# Shaping a nanobody against a YlxR family protein

The nanobody covers a surface built from strands, a neighbouring helix and loops, where hydrophobic side chains lie among charged ones. This surface belongs to a YlxR family protein from a Chloroflexota bacterium.

Target sequence: MVLGGARGGPPRKHPVRSCVACRTARDKRELVRIVRTPDRRVVIDPTGRVAGRGAYLCADGSCWKVALQKGTITRALSTQLPPELVEHLNAGPVAREQGLGD

Starting nanobody: DVQLVESGGGLVHPGGSLRLSCAASGRTFSTIAMGWFRQAPGKDREFVAAILLASGRTYYADSVQGRFTISRDNDKNSVYLQMNSLKPEDTAVYYCAASTSAYDLKYEPSYLYWGRGTQVTVSS

Every structure and binding outcome here is predicted by computer, not measured. Numbering runs sequentially along each chain, without an antibody scheme. All swaps are in the nanobody, and each variant is compared with the template, the best design so far.

## Alanine 102 to lysine, leucine 112 to serine

In CDR3, Ala102 rests against target Glu84, and Leu112 against target Pro46. What happens when one grows and the other shrinks?

The pair is predicted to diminish binding greatly, so the template stays. No reliable complex emerges. Lysine may be too long for the site despite the nearby acid, and serine may sacrifice hydrophobic contact.

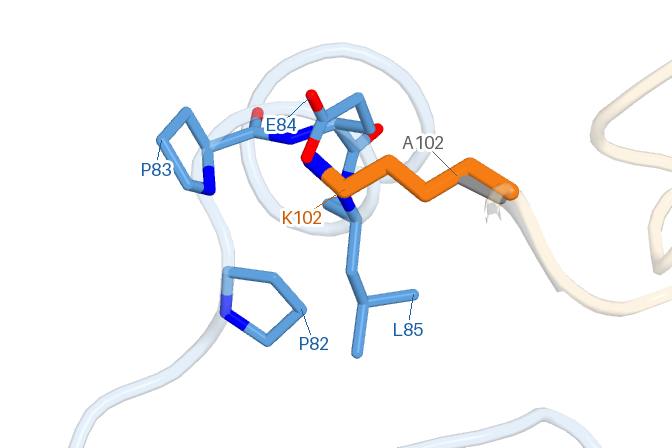
Alanine 102 to lysine, overlaid on the template's pose near target Pro82 and Glu84, with the old side chain gray, the new orange and target residues blue. Each close-up shows one of several predicted models, with close polar atoms joined by dashes; the text counts only contacts that most of the models share.

## Threonine 31 to isoleucine, leucine 52 to glycine, alanine 102 to proline

Thr31 in CDR1 grazes target His88, while Leu52 in CDR2 and Ala102 both lie against target Glu84. How do these swaps fare?

This variant is predicted to bind more tightly and becomes the template. Pro102 meets target Val43, Pro82 and Glu84, while Ile31 still only grazes the target. Gly52 largely withdraws from target Glu84, which gains a hydrogen bond from binder Ser55. Proline may fill a hollow and stiffen CDR3, though no swap is isolated.

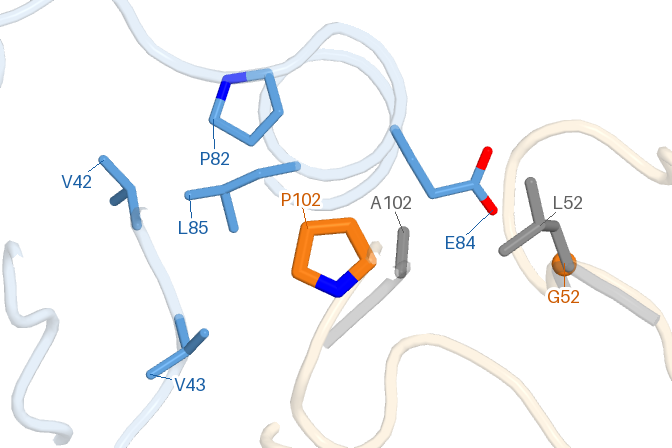
Alanine 102 to proline and leucine 52 to glycine, with target Val43, Pro82 and Glu84.

## Serine 30 to valine, leucine 53 to arginine

Ser30 in CDR1 skims target Val32, Ile44 and Pro46, and Leu53 in CDR2 hardly reaches target Glu84. What do larger side chains do?

They are predicted to boost binding, and both carry forward. Val30 settles against target Ile44 and Pro46, plausibly suiting that nonpolar patch. Arg53 hydrogen-bonds to the target's His88 and Gly92 backbone and touches its Val94. Either swap could contribute.

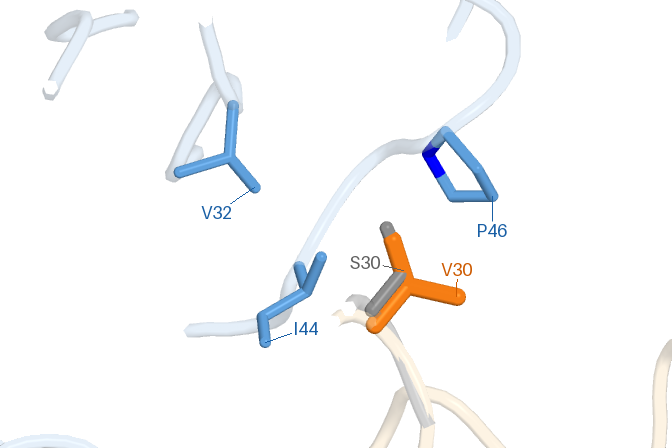
Serine 30 to valine, with target Val32, Ile44 and Pro46.

## Tyrosine 103 to asparagine, aspartate 104 to alanine

In CDR3, Tyr103 covers target Arg41, Val42, Val43 and Pro82 and hydrogen-bonds to that Val42's backbone. Asp104 forms a salt bridge with target Arg41. Can smaller residues serve?

Much weaker binding is predicted, and both are dropped. Asn103 only brushes the target and Ala104 holds no steady contact, which probably loosens the grip on this strand.

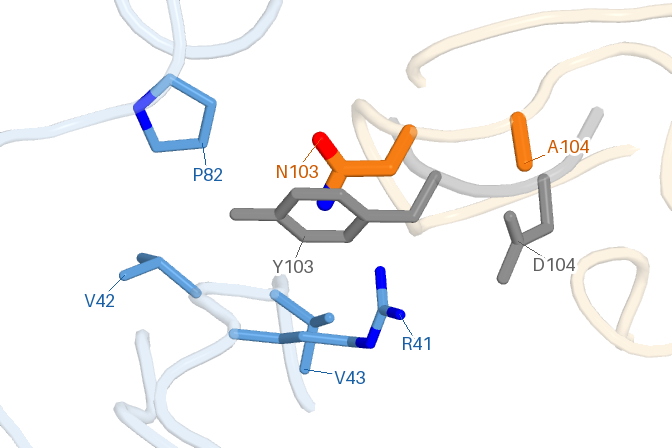
Tyrosine 103 to asparagine and aspartate 104 to alanine, with target Arg41, Val42 and Pro82.

## Serine 101 to glutamate, tyrosine 103 to alanine

Ser101 lies against target Val43, on the strand that Tyr103 covers. What comes of adding a charge and removing the ring?

The variant is predicted to bind far more weakly and is set aside. Glu101 pairs with target Arg41, but binder Asp104 loses its bridge and Ala103 loses touch. The new pairing apparently cannot replace the ring.

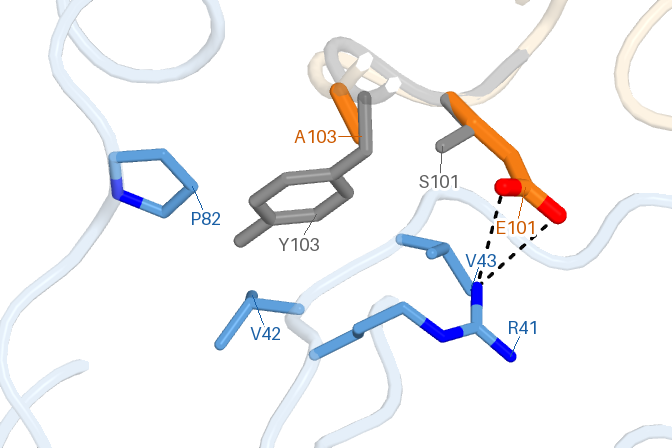
Tyrosine 103 to alanine and serine 101 to glutamate, with target Arg41 and Val43.

## Isoleucine 32 to aspartate, arginine 53 to valine, threonine 100 to methionine

Ile32 in CDR1 touches target Ile44, and Arg53 bonds to target His88 and Gly92. Thr100 in CDR3 hydrogen-bonds to the target's Ile44 backbone and touches its Pro46. What if all three change?

Predicted binding diminishes sharply, with no dependable pose, and the template stands. A charge beside a hydrophobic residue, the loss of arginine's reach and the loss of threonine's hydroxyl are all plausible causes.

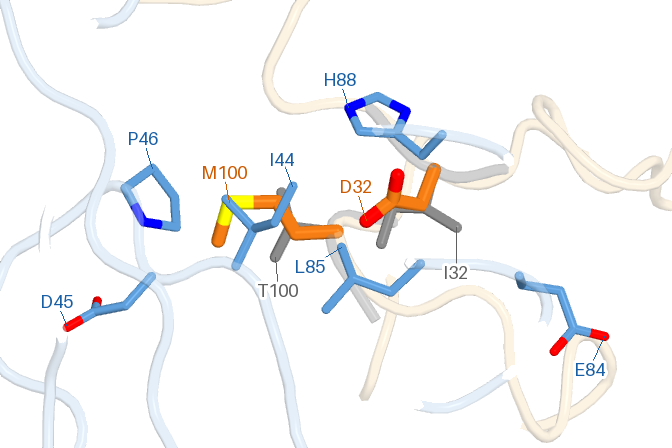
Threonine 100 to methionine and isoleucine 32 to aspartate, overlaid on the template's pose near target Ile44, Pro46 and His88.

## Arginine 53 to lysine, tyrosine 103 to tryptophan

Arg53 reaches target His88, Gly92 and Val94, while Tyr103 spans target Arg41 to Val43 and Pro82. Can close chemical relatives stand in?

These swaps are predicted to diminish binding and are not kept. Lys53 makes no lasting contact, perhaps lacking arginine's spread of hydrogen-bond donors. Trp103 retains the backbone bond but loses packing against target Val42 and Val43.

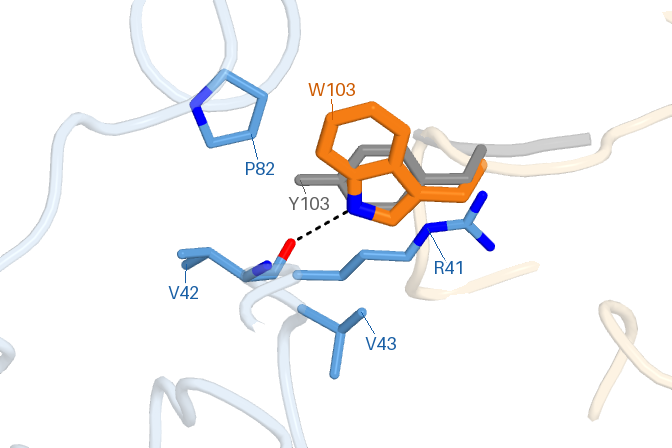
Tyrosine 103 to tryptophan, with target Arg41, Val42, Val43 and Pro82.

## Arginine 53 to valine, aspartate 104 to isoleucine

Arg53 bonds to target His88 and Gly92, and Asp104 pairs with target Arg41. How do hydrophobic replacements fare?

They are predicted to diminish binding severely and are discarded. The nanobody cannot be placed with confidence, possibly because neither side chain can make those polar links.

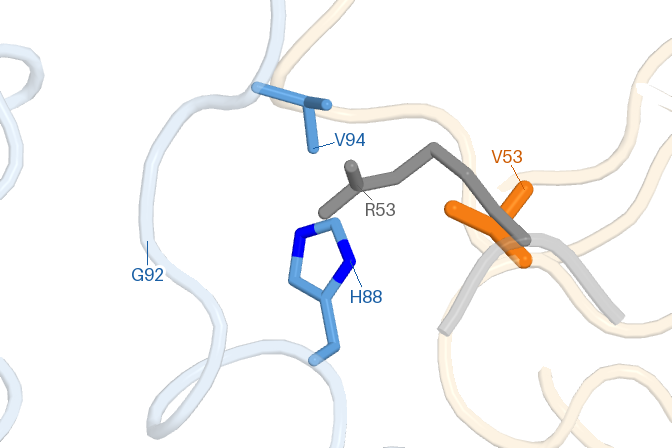
Arginine 53 to valine, overlaid on the template's pose near target His88, Gly92 and Val94.

## Serine 55 to alanine, tyrosine 59 to valine

In CDR2, both residues graze target Glu84, and Ser55 also skims target Glu87. Does replacing them matter?

The variant is predicted to bind more weakly, leaving the template unchanged. Neither new residue holds a contact, and elsewhere one salt bridge forms as another breaks. The lost hydroxyls may have suited this acidic patch.

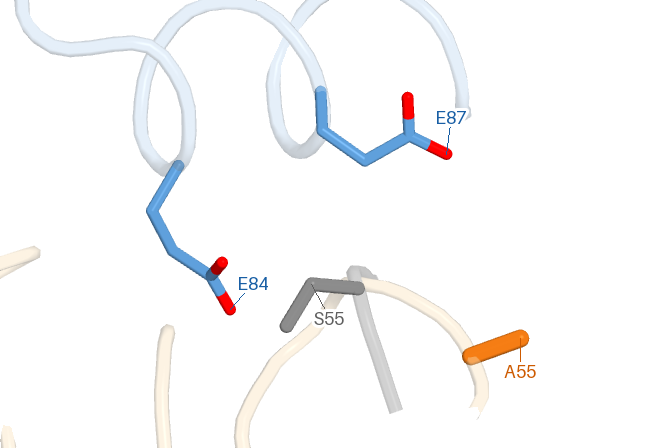
Serine 55 to alanine, with target Glu84 and Glu87.

## Glycine 26 to glutamine, tyrosine 113 to histidine

Gly26 in CDR1 brushes target Gln98, and Tyr113 in CDR3 brushes target Pro46. What follows from changing them?

Weaker binding is predicted, so neither is retained. His113 rests on target Pro46 and Gln26 skims target Glu97, but binder Arg27 loses its bonds to the backbone of target Arg29 and Leu31. Glycine may permit a loop shape that positions this arginine.

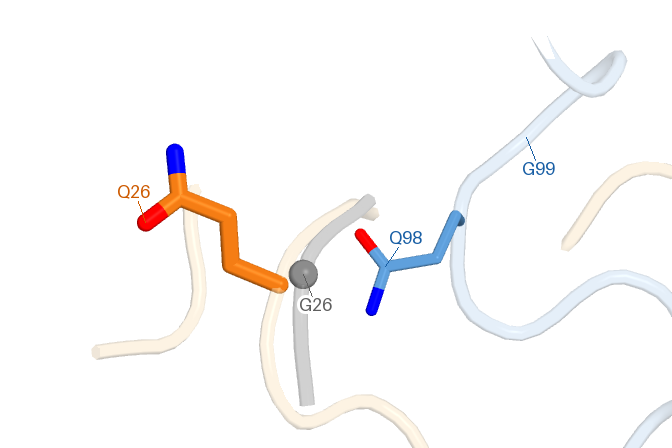
Glycine 26 to glutamine, with target Gln98 and Gly99.

## Serine 99 to threonine, leucine 105 to phenylalanine

Neither of these CDR3 residues steadily touches the target. Can swapping them make a difference?

Together they are predicted to boost binding, giving a new template. Phe105 lies against target Glu84, while Thr99 stays out of contact. Binder Arg57 gains salt bridges to target Glu84 and Glu87, although binder Asp104 loses its own. The swaps may help seat the loops against the helix.

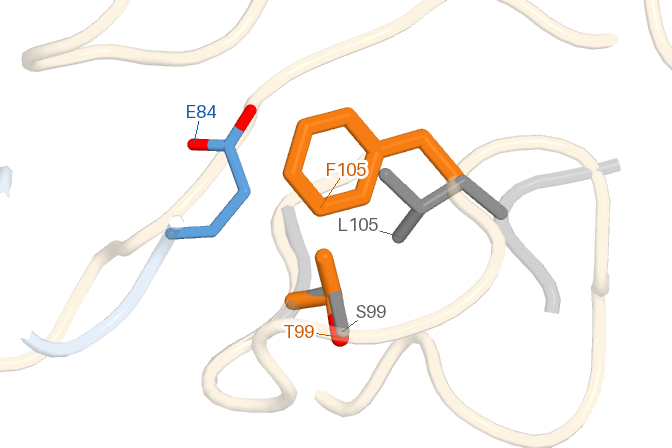
Leucine 105 to phenylalanine and serine 99 to threonine, with target Glu84.

## Phenylalanine 29 to leucine, isoleucine 31 to threonine, arginine 57 to lysine

Phe29 in CDR1 contacts target Val32, Ala59 and Pro93, and its backbone bonds to target His88. Ile31 grazes that histidine, and Arg57 bridges target Glu84 and Glu87. What is the net effect?

Predicted binding is about the same, and the template stays. Leu29 keeps the backbone bond and meets target Asp60, Trp64 and Pro93, Thr31 remains marginal, and Lys57 loses both bridges. Those bridges may be worth little, or the changes may offset each other.

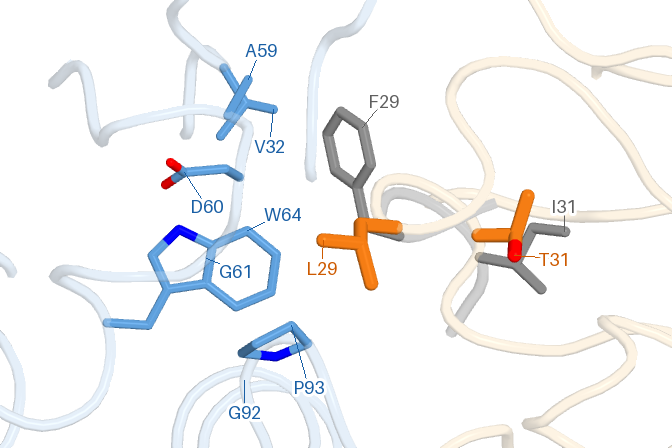
Phenylalanine 29 to leucine and isoleucine 31 to threonine, with target Val32, Trp64 and Pro93.

## Lysine 106 to glycine, tyrosine 107 to lysine

Both CDR3 residues lack steady target contacts. How does the design respond to replacing them?

The swaps are predicted to leave binding much as it is and are not adopted. Neither new residue engages the target, which probably explains the tolerance, though binder Asp104 regains its salt bridge.

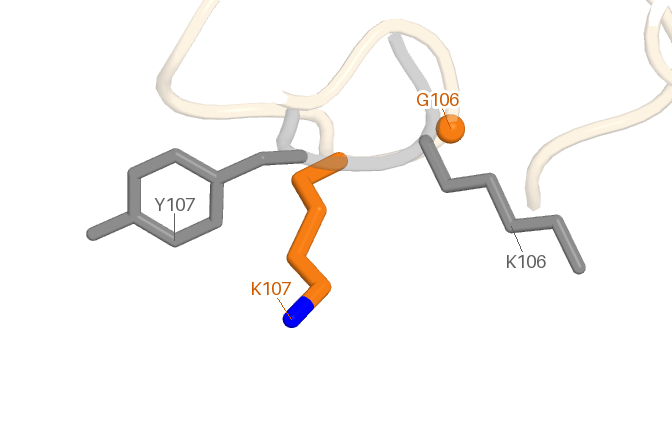
Lysine 106 to glycine and tyrosine 107 to lysine, with no target residue near enough to draw.

## Serine 55 to asparagine, serine 101 to isoleucine

Ser55 now hydrogen-bonds to target Glu84, and Ser101 only skims target Val43. What does extra reach bring?

Little change in binding is predicted, so the serines remain. Asn55 bonds to target Glu84 and Glu87, and Ile101 presses on target Val43. However, binder Arg57 loses target Glu87 and binder Tyr103 loses target Val43, suggesting that contacts are merely traded.

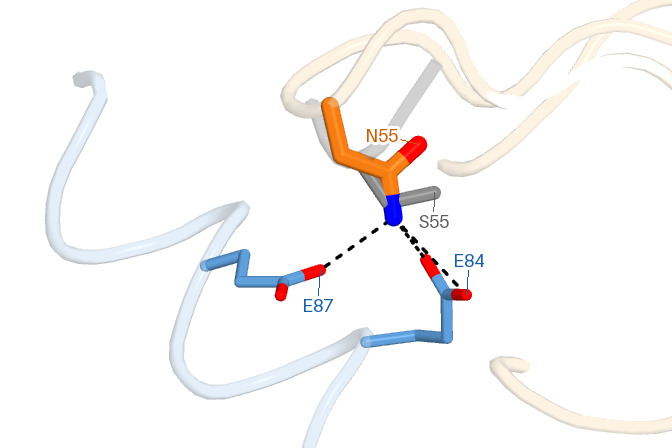
Serine 55 to asparagine, with target Glu84 and Glu87.

## Alanine 54 to aspartate, leucine 112 to tyrosine

Ala54 in CDR2 sits against target Glu87 and His88, and Leu112 against target Pro46. How do an acid and a ring fit here?

This variant is predicted to bind much more weakly and is dropped. Asp54 adds a hydrogen bond to target His88 and contact with target Ala91, while Tyr112 stays on the proline. These contacts do not explain the loss, though repulsion from target Glu87 might.

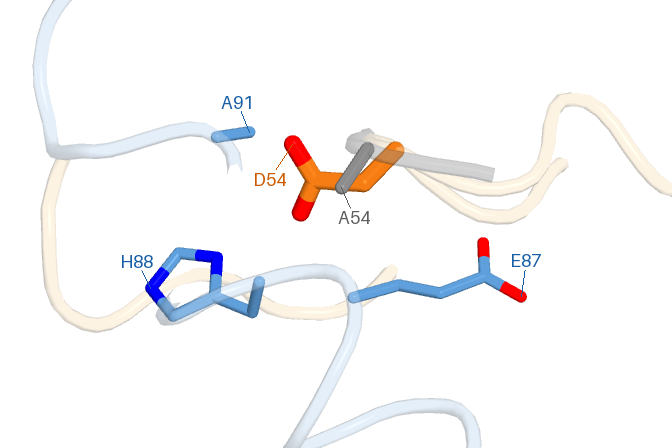
Alanine 54 to aspartate, with target Glu87, His88 and Ala91.

## Isoleucine 31 to histidine, phenylalanine 105 to histidine

Ile31 lightly touches target His88, and Phe105 leans on target Glu84. What do histidines do here?

They are predicted to diminish binding, and neither is kept. His31 remains peripheral, while His105 keeps the contact and adds a hydrogen bond to target Glu84. The contacts offer no clear cause; burying more polar rings may be costly.

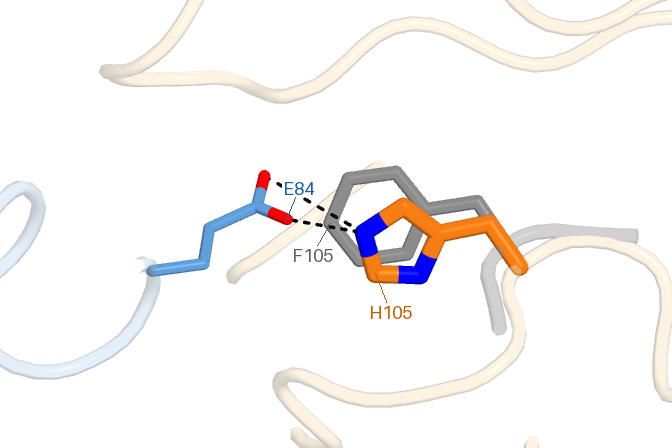
Phenylalanine 105 to histidine, with target Glu84.

## Serine 55 to lysine, arginine 57 to asparagine, tyrosine 103 to glutamate

Ser55 bonds to target Glu84, Arg57 bridges target Glu84 and Glu87, and Tyr103 covers the strand around target Val42. What does rearranging the charges do?

A large loss of binding is predicted, so the template holds. Lys55 rests on target Glu87 without a salt bridge, Asn57 scarcely makes contact, and Glu103 retains only target Pro82. Weakening both the strand and helix contacts is the likely cause.

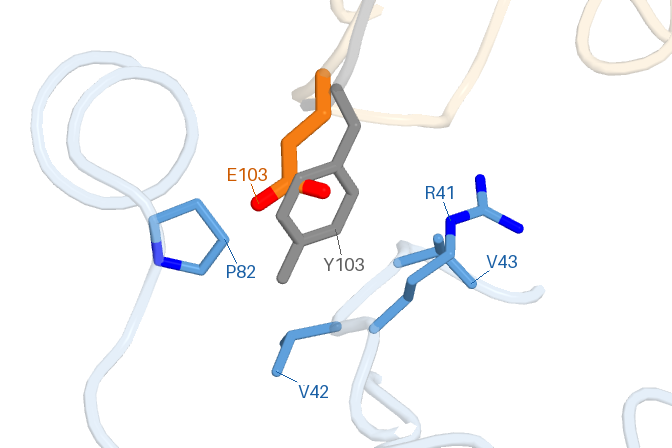
Tyrosine 103 to glutamate, with target Arg41, Val42, Val43 and Pro82.

## Serine 101 to aspartate, tyrosine 113 to threonine

Ser101 grazes target Val43, and Tyr113 now rests on target Pro46. How does this pair of swaps fare?

The variant is predicted to bind about as tightly and is not carried forward. Asp101 forms a salt bridge with target Arg41, but binder Val30, Leu112 and Thr113 no longer pack against target Pro46. Gain and loss may cancel.

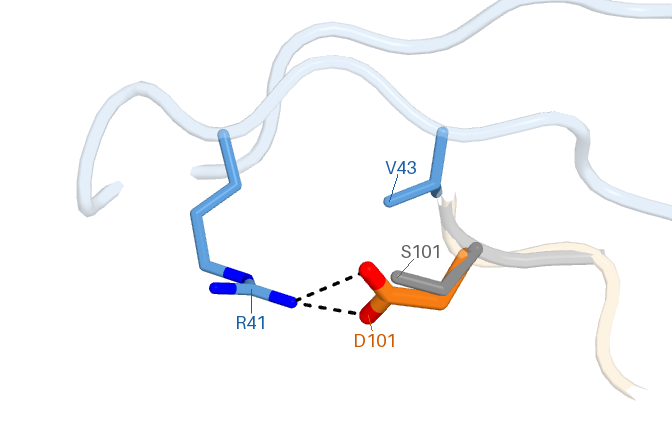
Serine 101 to aspartate, with target Arg41 and Val43.

## What this target wants from a binder

The best design combines Val30, Ile31, Gly52, Arg53, Thr99, Pro102 and Phe105. It has a confidently modelled interface and is predicted to bind far more tightly than the starting nanobody.

Final sequence: DVQLVESGGGLVHPGGSLRLSCAASGRTFVIIAMGWFRQAPGKDREFVAAIGRASGRTYYADSVQGRFTISRDNDKNSVYLQMNSLKPEDTAVYYCAATTSPYDFKYEPSYLYWGRGTQVTVSS

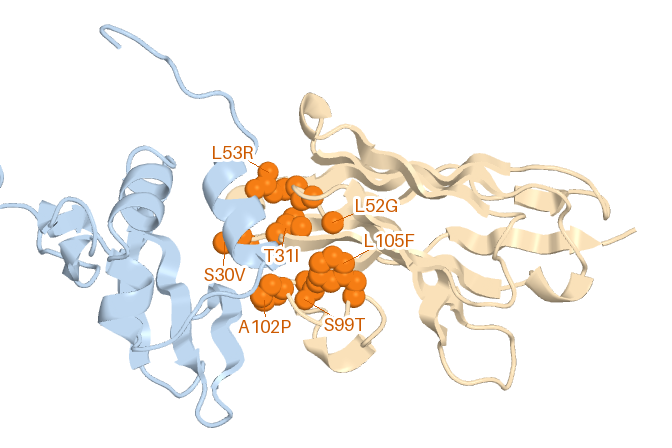
The final complex, with the target pale blue, the binder pale orange and side chains changed from the start as orange spheres.

Along the target's strand from Arg41 to Ile44, the predictions favor a close-fitting CDR3: Thr100 for hydrogen bonds to the backbone, a compact Pro102 and the ring of Tyr103. Every variant replacing that tyrosine fares worse, though always alongside other swaps. Around target Ile44 and Pro46, they favor the binder's hydrophobic Val30, Ile32 and Leu112.

At the target's helix, they favor binder Arg53 for its long-reaching hydrogen bonds, a small neutral residue at 54, a hydrogen-bond donor at 55 and phenylalanine at 105. They disfavor combinations that put acids at binder positions 32 or 54 or lysine at 102, or that give up Arg53 or Tyr103. An extra salt bridge or hydrogen bond does not ensure tighter predicted binding.